# A Nanobody Against a Thioesterase Superfamily Protein: Design Review

The target was a thioesterase superfamily protein from Pseudomonadota; the sequence used may be one domain of it. Enzymes of this superfamily typically cleave thioester bonds. The binder was a 113-residue nanobody, numbered sequentially along the chain shown, not by an antibody scheme.

Target sequence: MILNDLKSVAEDLVQRPGSHAGCMVCGDDSLLGLKFQGGAEGVETRLRASRLWQGYDRILHGGMICSLLDAAMTHCLFRHGVEAMTADLQVRFLKPVPCDTELQLRATLLEQRRNLYRLSAELADDTGILARAEARFIQGVAA

Starting nanobody: QVQLQESGGGLVQPGGSLRLSCAASGTDSIIPTMGWYRQAPGKERELVASILLNGIAEYAESVEGRFTISRDNVKNTLYLQMNSLKPEDTAMYYCRDIAYNSWGQGTQVTVSS

Modelled complex:
Amino acid sequence: MILNDLKSVAEDLVQRPGSHAGCMVCGDDSLLGLKFQGGAEGVETRLRASRLWQGYDRILHGGMICSLLDAAMTHCLFRHGVEAMTADLQVRFLKPVPCDTELQLRATLLEQRRNLYRLSAELADDTGILARAEARFIQGVAA
Amino acid sequence: QVQLQESGGGLVQPGGSLRLSCAASGTDSIIPTMGWYRQAPGKERELVASILLNGIAEYAESVEGRFTISRDNVKNTLYLQMNSLKPEDTAMYYCRDIAYNSWGQGTQVTVSS
Repeated sequence: MILNDLKSVAEDLVQRPGSHAGCMVCGDDSLLGLKFQGGAEGVETRLRASRLWQGYDRILHGGMICSLLDAAMTHCLFRHGVEAMTADLQVRFLKPVPCDTELQLRATLLEQRRNLYRLSAELADDTGILARAEARFIQGVAA
Repeated sequence: QVQLQESGGGLVQPGGSLRLSCAASGTDSIIPTMGWYRQAPGKERELVASILLNGIAEYAESVEGRFTISRDNVKNTLYLQMNSLKPEDTAMYYCRDIAYNSWGQGTQVTVSS
């Protein structure tokens, strides 16, 4: 059911390439510092979003939600040994995302066709999915 | 519309070996994450092994060291080499495209005591 059912899932921290070290979401000097766990179904992490990233009072900014979803999909590609750039990103905002609550962020790689990769991602809490994305990434860009 | 077809099951003595194959058709895309699952009578279906695009593999503890998952992206085929088979490995074995939750029809493996 969940990636956490496999013994080795918790030990599969996704390795970020050096070309991504300055990422505002997952870079070593970023305010978020997100680290992703990898497994058979994709990558996942938990986070507690700061009010520093709010849009409306205590509601996470929609642009920050997009950045989280894109970062998750990018790390899913890292898990597969792929560095690629976002070509398109479609996000559906299903419910307001409160700041200062526990959130789950997941992404999975759906398909590869030549240098094109299609991914999905979800941001959720204990009530269900709050936002979701699908995106296409294109490999071939050097840092 | 990916179609998955398992083969290579059969009857084998304890300590024997089998190699399962799973051919994917109906797509020219590479399936990023594939896995082998098994279901014994009266038990829930369980993950046996999975493999990523880059060849990183993960195994259930019960089969680690005995089973090897591999893939051929040119043929779009997934394999499971099963060595040192035990009666408790008796099950229907299924191939899965994990991202789309797509399954093959299964191939029976029976290890006679």

Structures and binding verdicts alike were computed, and nothing here was measured.

## The site

The nanobody sat against a target strand running from Thr108 to Arg113, flanked by Arg79 and His80 on a helix and by Ala40 and Glu41 in a loop. The site mixed greasy patches (Leu109, Leu110, Ala40) with charged residues (Arg79, Arg113, Glu41, Glu111).

In the starting model, CDR1 lay along the strand. Binder Asp28 formed a salt bridge with target Arg113, Ile30 paired backbone to backbone with Gln112, and Pro32 packed against Leu109, Leu110 and Glu111. In CDR2, Leu52 and Leu53 covered His80, while Glu58 formed a salt bridge with Arg79 despite lying near the like-charged Asp12. In CDR3, Arg96 formed a salt bridge with Glu41, Ile98 packed on Ala40 and Glu41, and Ala99 and Tyr100 met Leu110.

## I30T

This mutant replaced Ile30, in CDR1, with threonine. The mutation seemed to leave predicted affinity intact, and the starting design remained the running best. Ile30 had packed on target Gln112 as well as pairing with its backbone; Thr30 kept only the backbone pairing. The smaller side chain probably gave up little, since the backbone bond survived.

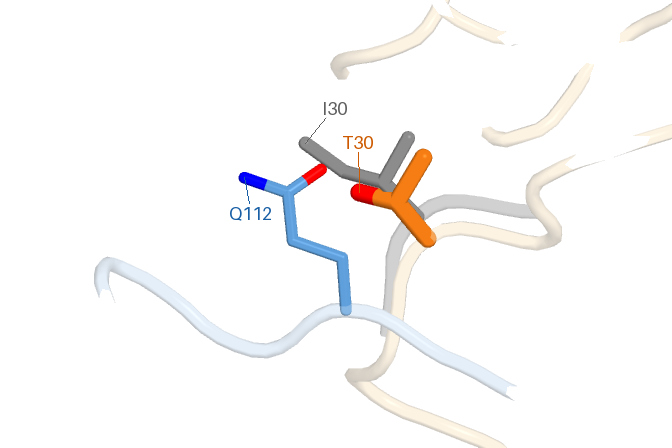
I30T beside target Gln112, with the old side chain in gray, the new one in orange and the target in blue. These views use one predicted model apiece and draw its polar contacts as dashes; a bond that most other predictions lack is treated as absent in the text.

## S29Y and Y100H

This mutant changed Ser29 in CDR1 to tyrosine and Tyr100 in CDR3 to histidine. Curator note — with both in place, the binder was predicted to bind the target plausibly better, and it became the running best. Ser29 had hydrogen-bonded to target Glu111 and Arg113; Tyr29 packed across both instead. His100 still packed on Leu110 but lost Tyr100's hydrogen bond to Arg118. Tyrosine's larger surface may have helped, though the pair was not separated.

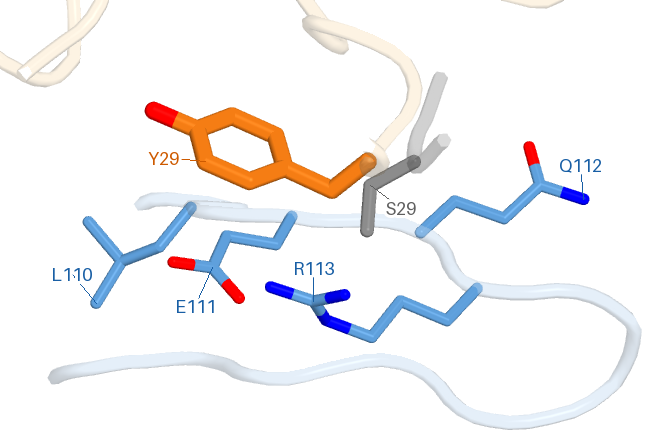
S29Y beside target Leu110, Glu111, Gln112 and Arg113.

## D28E and E58Y

This mutant changed Asp28 in CDR1 to glutamate and Glu58 in CDR2 to tyrosine. The variant's predicted affinity for the target decreased, so neither mutation was kept. Asp28's salt bridge with target Arg113 was gone, with Glu28 making only marginal contact. Tyr58 replaced the salt bridge to Arg79 with a hydrogen bond and packing. Losing two charge pairings is a likely reason, but the two mutations' shares are unknown.

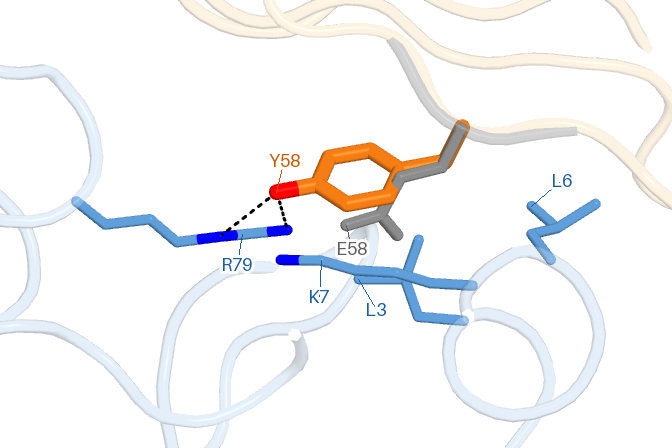
E58Y near target Leu3, Leu6, Lys7 and Arg79, with the old binder laid onto the new pose.

## I30T and I56K

This mutant brought back I30T and added I56K in CDR2. Carrying both, the binder was probably a stronger binder than the running best, according to the prediction, and it took that place. Thr30 kept both the backbone pairing and the packing on target Gln112. Ile56 had made little contact with Arg79; Lys56 sat near that arginine with the same positive charge. These contacts don't explain the gain. I30T had been neutral alone, which points towards I56K, but that earlier test was in a different background.

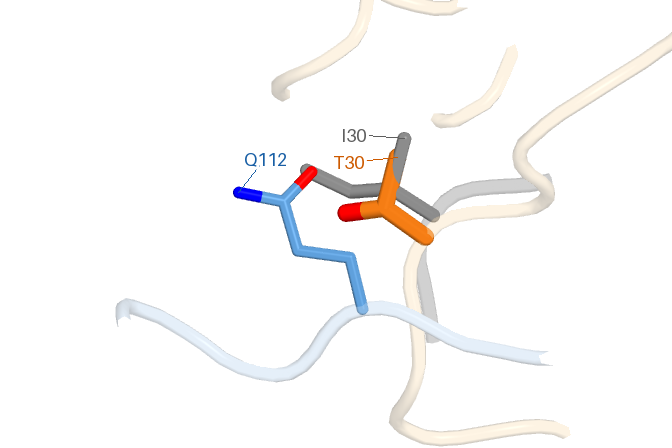
I30T beside target Gln112.

## Y29H

This mutant changed Tyr29, in CDR1, to histidine. The mutation seemed to diminish predicted affinity greatly, and the running best was unchanged. His29 still packed on target Glu111 and Arg113, but Asp28 lost its salt bridge with Arg113 and Thr33 its packing on Ala40. A new hydrogen bond from Thr30 to Gln112 and new packing of Leu53 on Leu109 did not make up for this. Histidine's smaller, more polar ring was probably a poorer cover for the site.

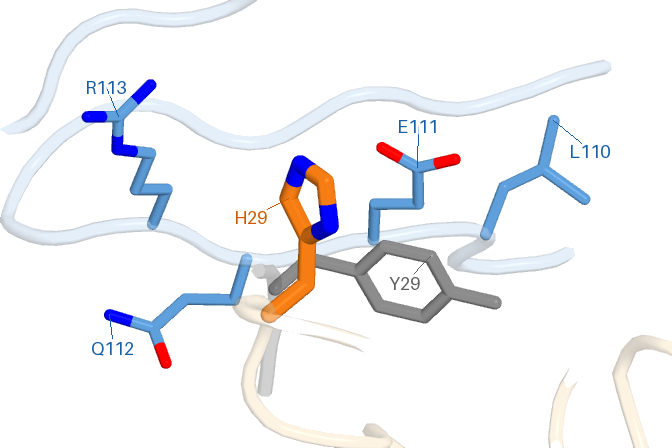
Y29H beside target Leu110, Glu111, Gln112 and Arg113.

## P32H

This mutant changed Pro32, in CDR1, to histidine. Curator note — with P32H in place, the binder was predicted to bind the target plausibly much worse, and the mutation was dropped. Pro32 had packed on target Leu109, Leu110 and Glu111. The mutant's modelled pose was too uncertain for its contacts to be read. A larger, polar side chain was probably unwelcome beside the two leucines.

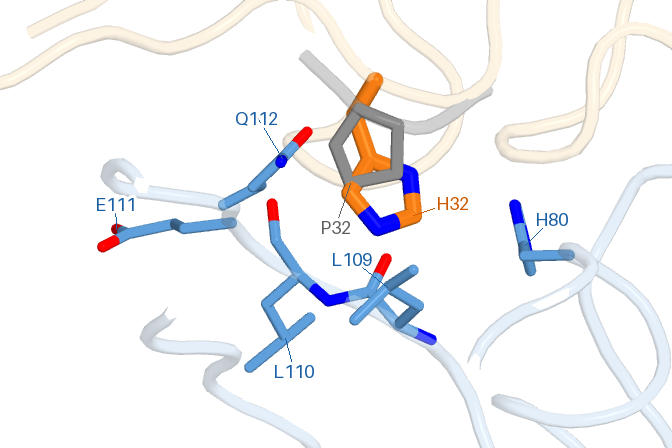
P32H near target His80, Leu109, Leu110, Glu111 and Gln112, with the variant laid onto the earlier design's pose.

## P32S and I98K

This mutant changed Pro32 in CDR1 to serine and Ile98 in CDR3 to lysine. The variant's predicted affinity for the target decreased sharply, and the running best stood. Pro32 had covered target Leu109, Leu110 and Glu111, and Ile98 had covered Ala40 and Glu41. No trustworthy pose emerged to show what replaced those contacts. Both mutations put polar groups where nonpolar ones had been, a plausible cause that can't be assigned to either one.

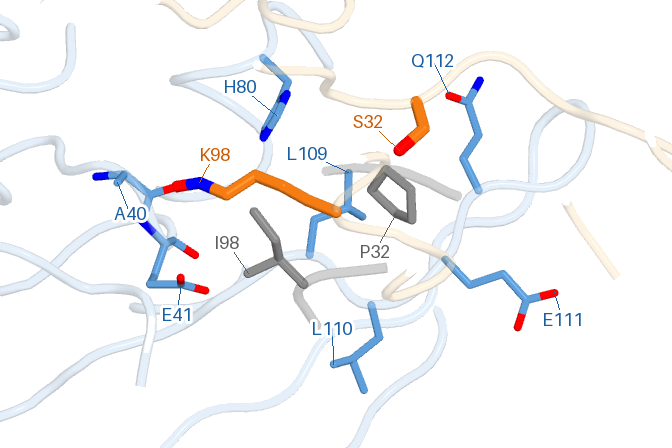
P32S and I98K near target Ala40, Glu41, His80, Leu109, Leu110, Glu111 and Gln112.

## Y29M

This mutant changed Tyr29, in CDR1, to methionine. Carrying Y29M, the binder was probably a much weaker binder than the running best, by prediction, so tyrosine stayed. Met29 still packed on target Glu111 and Arg113, and His100 even gained a hydrogen bond to the backbone of Leu110. The contacts therefore leave the drop unexplained; the loss of tyrosine's aromatic ring is one possible reason.

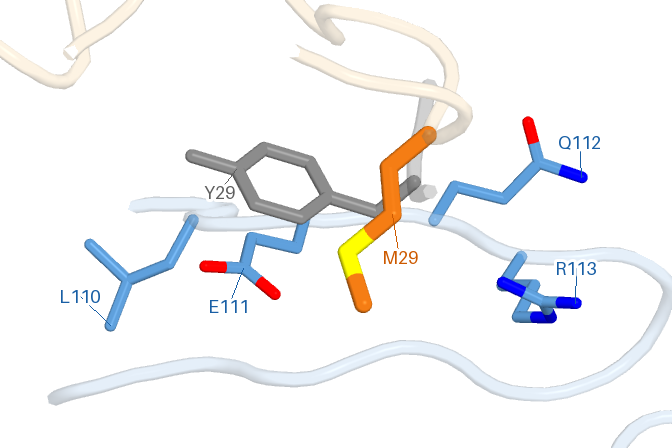
Y29M beside target Leu110, Glu111, Gln112 and Arg113.

## A99P

This mutant changed Ala99, in CDR3, to proline. The mutation seemed to enhance predicted affinity, and it was carried forward in a new running best. Ala99 had packed on target Leu110 alone; Pro99 reached Thr108 as well. Thr33 lost its packing on Ala40. Proline's larger nonpolar surface probably suited this stretch of the strand better than alanine's single methyl group.

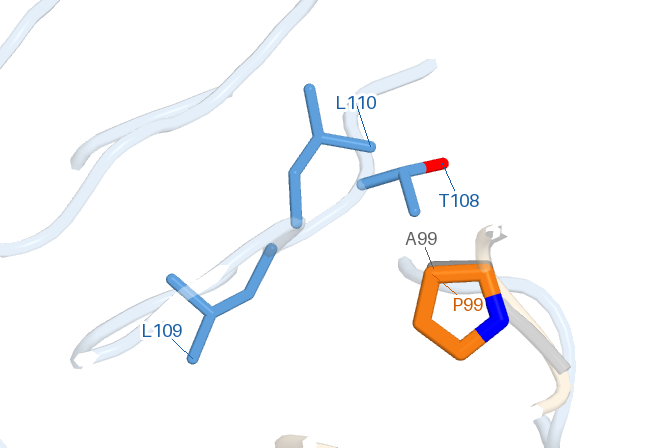
A99P beside target Thr108, Leu109 and Leu110.

## S50W and I98M

This mutant changed Ser50 in CDR2 to tryptophan and Ile98 in CDR3 to methionine. Curator note — with both in place, the binder was predicted to bind the target plausibly worse, and neither was kept. Ser50 had made little contact with target Ala40, whereas Trp50 packed on Gly39, Ala40 and Arg79. Met98 kept Ala40 but lost Glu41, and Glu58 lost its salt bridge with Arg79. The bulky tryptophan may have disturbed that salt bridge, though the pair leaves this unproven.

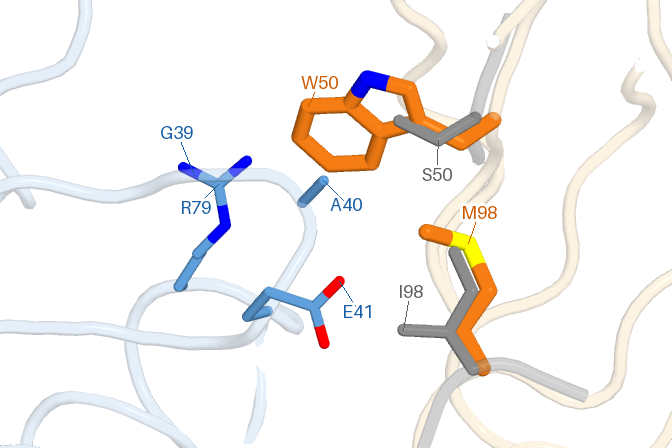
S50W and I98M near target Gly39, Ala40, Glu41 and Arg79.

## P32K

This mutant changed Pro32, in CDR1, to lysine. The variant's predicted affinity for the target decreased sharply, and proline was retained. Pro32's packing on target Leu109, Leu110 and Glu111 gave way to slight contact with Gln112. Thr30's backbone pairing with Gln112 was also lost, as were Tyr29's packing on Glu111 and Asn54's hydrogen bond to the backbone of His80. Thr33 gained packing on Ala40 and His80, and Tyr37 a hydrogen bond to Glu41. A charged side chain was probably a poor substitute beside the leucines.

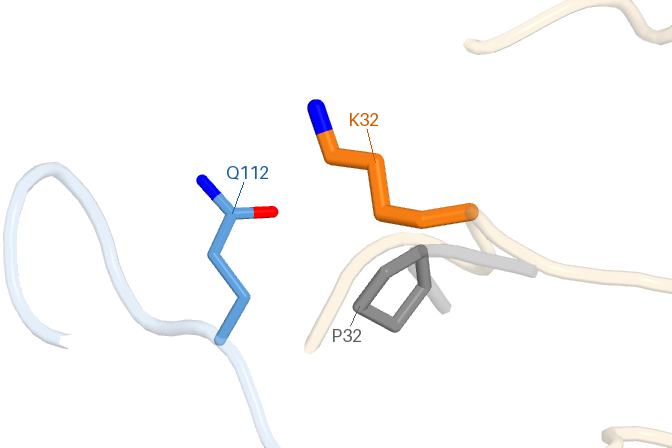
P32K near target Gln112, with the old binder laid onto the new pose.

## P32F and L53N

This mutant changed Pro32 in CDR1 to phenylalanine and Leu53 in CDR2 to asparagine. Carrying both, the binder was probably a much weaker binder than the running best, by prediction, and both were discarded. Pro32 had packed on target Leu109, Leu110 and Glu111, while Leu53 had packed on His80 and Gln112 and hydrogen-bonded to His80 through its own backbone. The model gave no dependable pose for the replacements. Phenylalanine's bulk and asparagine's polarity are both possible causes.

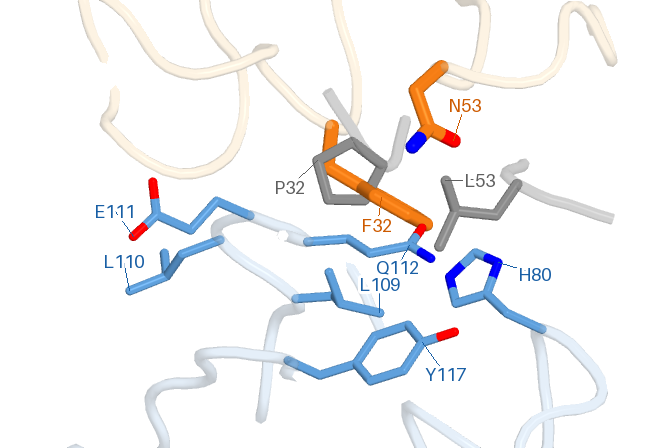
P32F and L53N near target His80, Leu109, Leu110, Glu111, Gln112 and Tyr117.

## D28Y and L52K

This mutant changed Asp28 in CDR1 to tyrosine and Leu52 in CDR2 to lysine. Together the mutations seemed to diminish predicted affinity greatly, and the running best was unchanged. Asp28's salt bridge with target Arg113 shrank to a marginal touch from Tyr28. Lys52 still packed on Arg79 and His80, but now set a positive charge near Arg79. Leu53 lost its backbone hydrogen bond to His80, while Thr30 gained one to Gln112. Less favorable charge pairing is the likely theme, with the blame unassigned.

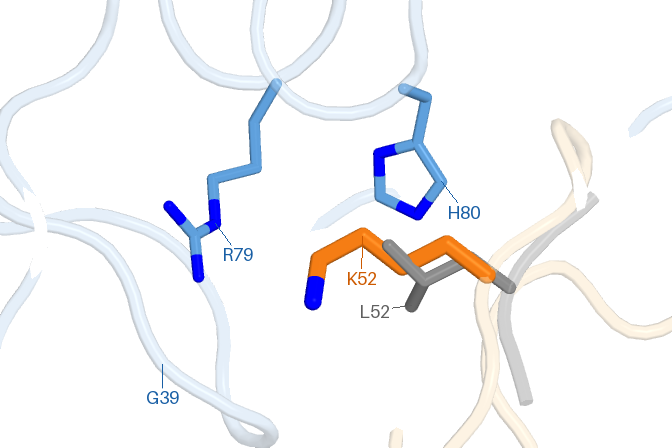
L52K near target Gly39, Arg79 and His80.

## P32L

This mutant changed Pro32, in CDR1, to leucine. Curator note — with P32L in place, the binder was predicted to bind the target plausibly much worse, and the mutation was not kept. Pro32's packing on target Leu109, Leu110 and Glu111 had no readable successor, because the modelled pose was unreliable. Leucine is nonpolar too, so polarity can't be the reason here; its greater bulk might be.

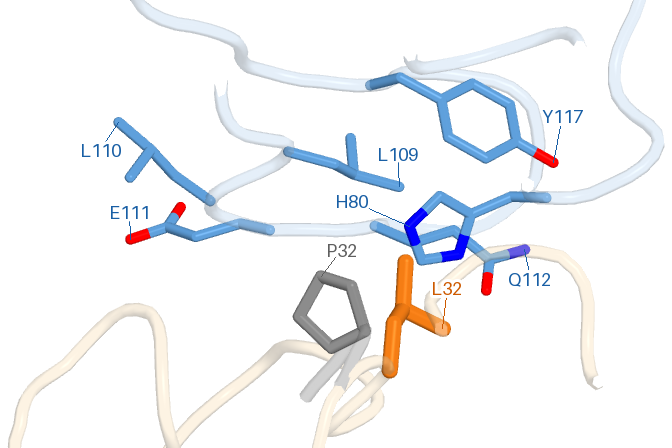
P32L near target His80, Leu109, Leu110, Glu111, Gln112 and Tyr117, with the variant laid onto the earlier design's pose.

## L52H and I98L

This mutant changed Leu52 in CDR2 to histidine and Ile98 in CDR3 to leucine. The variant's predicted affinity for the target decreased sharply, and both original residues stayed. His52 hydrogen-bonded to target Arg79 and packed on His80, but no longer packed on Arg79. Leu98 kept Ala40 and lost Glu41, and Leu53 lost its backbone hydrogen bond to His80. Reduced nonpolar cover from the smaller, polar histidine may have contributed.

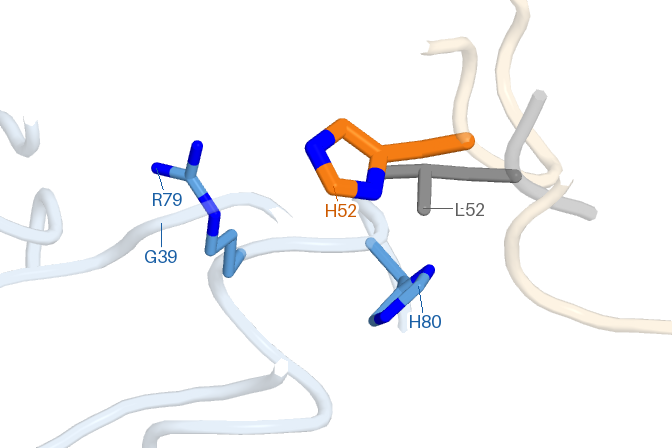
L52H near target Gly39, Arg79 and His80.

## D28F

This mutant changed Asp28, in CDR1, to phenylalanine. Carrying D28F, the binder was probably a weaker binder than the running best, by prediction, and aspartate was kept. The salt bridge with target Arg113 was replaced by marginal contact, and Tyr29 lost its packing on the same arginine. Thr30 gained a hydrogen bond to Gln112. An uncharged ring could not replace aspartate's negative charge, which probably explains the loss.

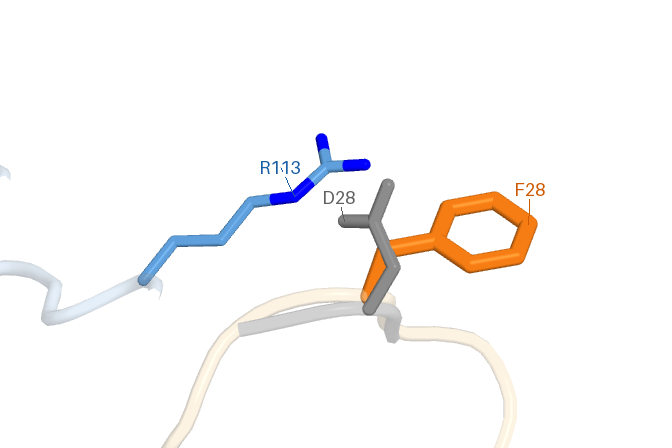
D28F beside target Arg113.

## The final design

The overall best was the mutant that introduced A99P. It carried S29Y, I30T, I56K, A99P and Y100H, and was predicted to bind far better than the starting design. Its modelled interface was confident, and showed Lys56 hydrogen-bonding to the backbone of target Glu11.

Final nanobody: QVQLQESGGGLVQPGGSLRLSCAASGTDYTIPTMGWYRQAPGKERELVASILLNGKAEYAESVEGRFTISRDNVKNTLYLQMNSLKPEDTAMYYCRDIPHNSWGQGTQVTVSS

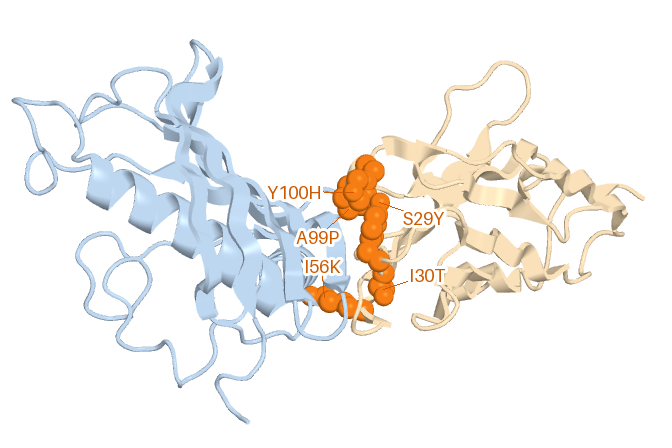
The whole final complex, with the target in pale blue, the binder in pale orange and the side chains that differ from the start as orange spheres.

## What this target wants from a binder

The predictions favored a CDR1 that follows the target strand closely. Position 28 wants aspartate, to pair with Arg113: phenylalanine alone was worse, and glutamate and tyrosine fell short in paired mutants. Position 29 wants tyrosine, since histidine and methionine both cost a great deal even while touching the same residues. Position 30 tolerates threonine as long as the backbone pairing with Gln112 holds. Position 32 wants proline, a compact nonpolar residue against Leu109 and Leu110. Histidine, lysine and leucine each failed there alone, and serine and phenylalanine failed in company.

In CDR2, the predictions favored leucine at 52 and 53 over His80, and glutamate at 58 to pair with Arg79. Support for all three comes only from paired mutants. Lysine at 56 looks useful but was never tested alone, and tryptophan at 50 is suspect on similarly mixed evidence.

In CDR3, proline at 99 is the clearest gain, adding nonpolar cover over Thr108 and Leu110. Isoleucine at 98 is the safer choice against Ala40 and Glu41, although lysine, methionine and leucine were tried only alongside other mutations. Histidine at 100 is acceptable, its own effect unknown. Arg96, paired with Glu41, was never varied.

Above all, the predictions advise against disturbing Pro32 or Tyr29, giving up the charge pairing with Arg113, or placing polar groups against the strand's leucines. Keeping a contact was no guarantee: several mutants touched the same target residues and were still predicted to bind much worse.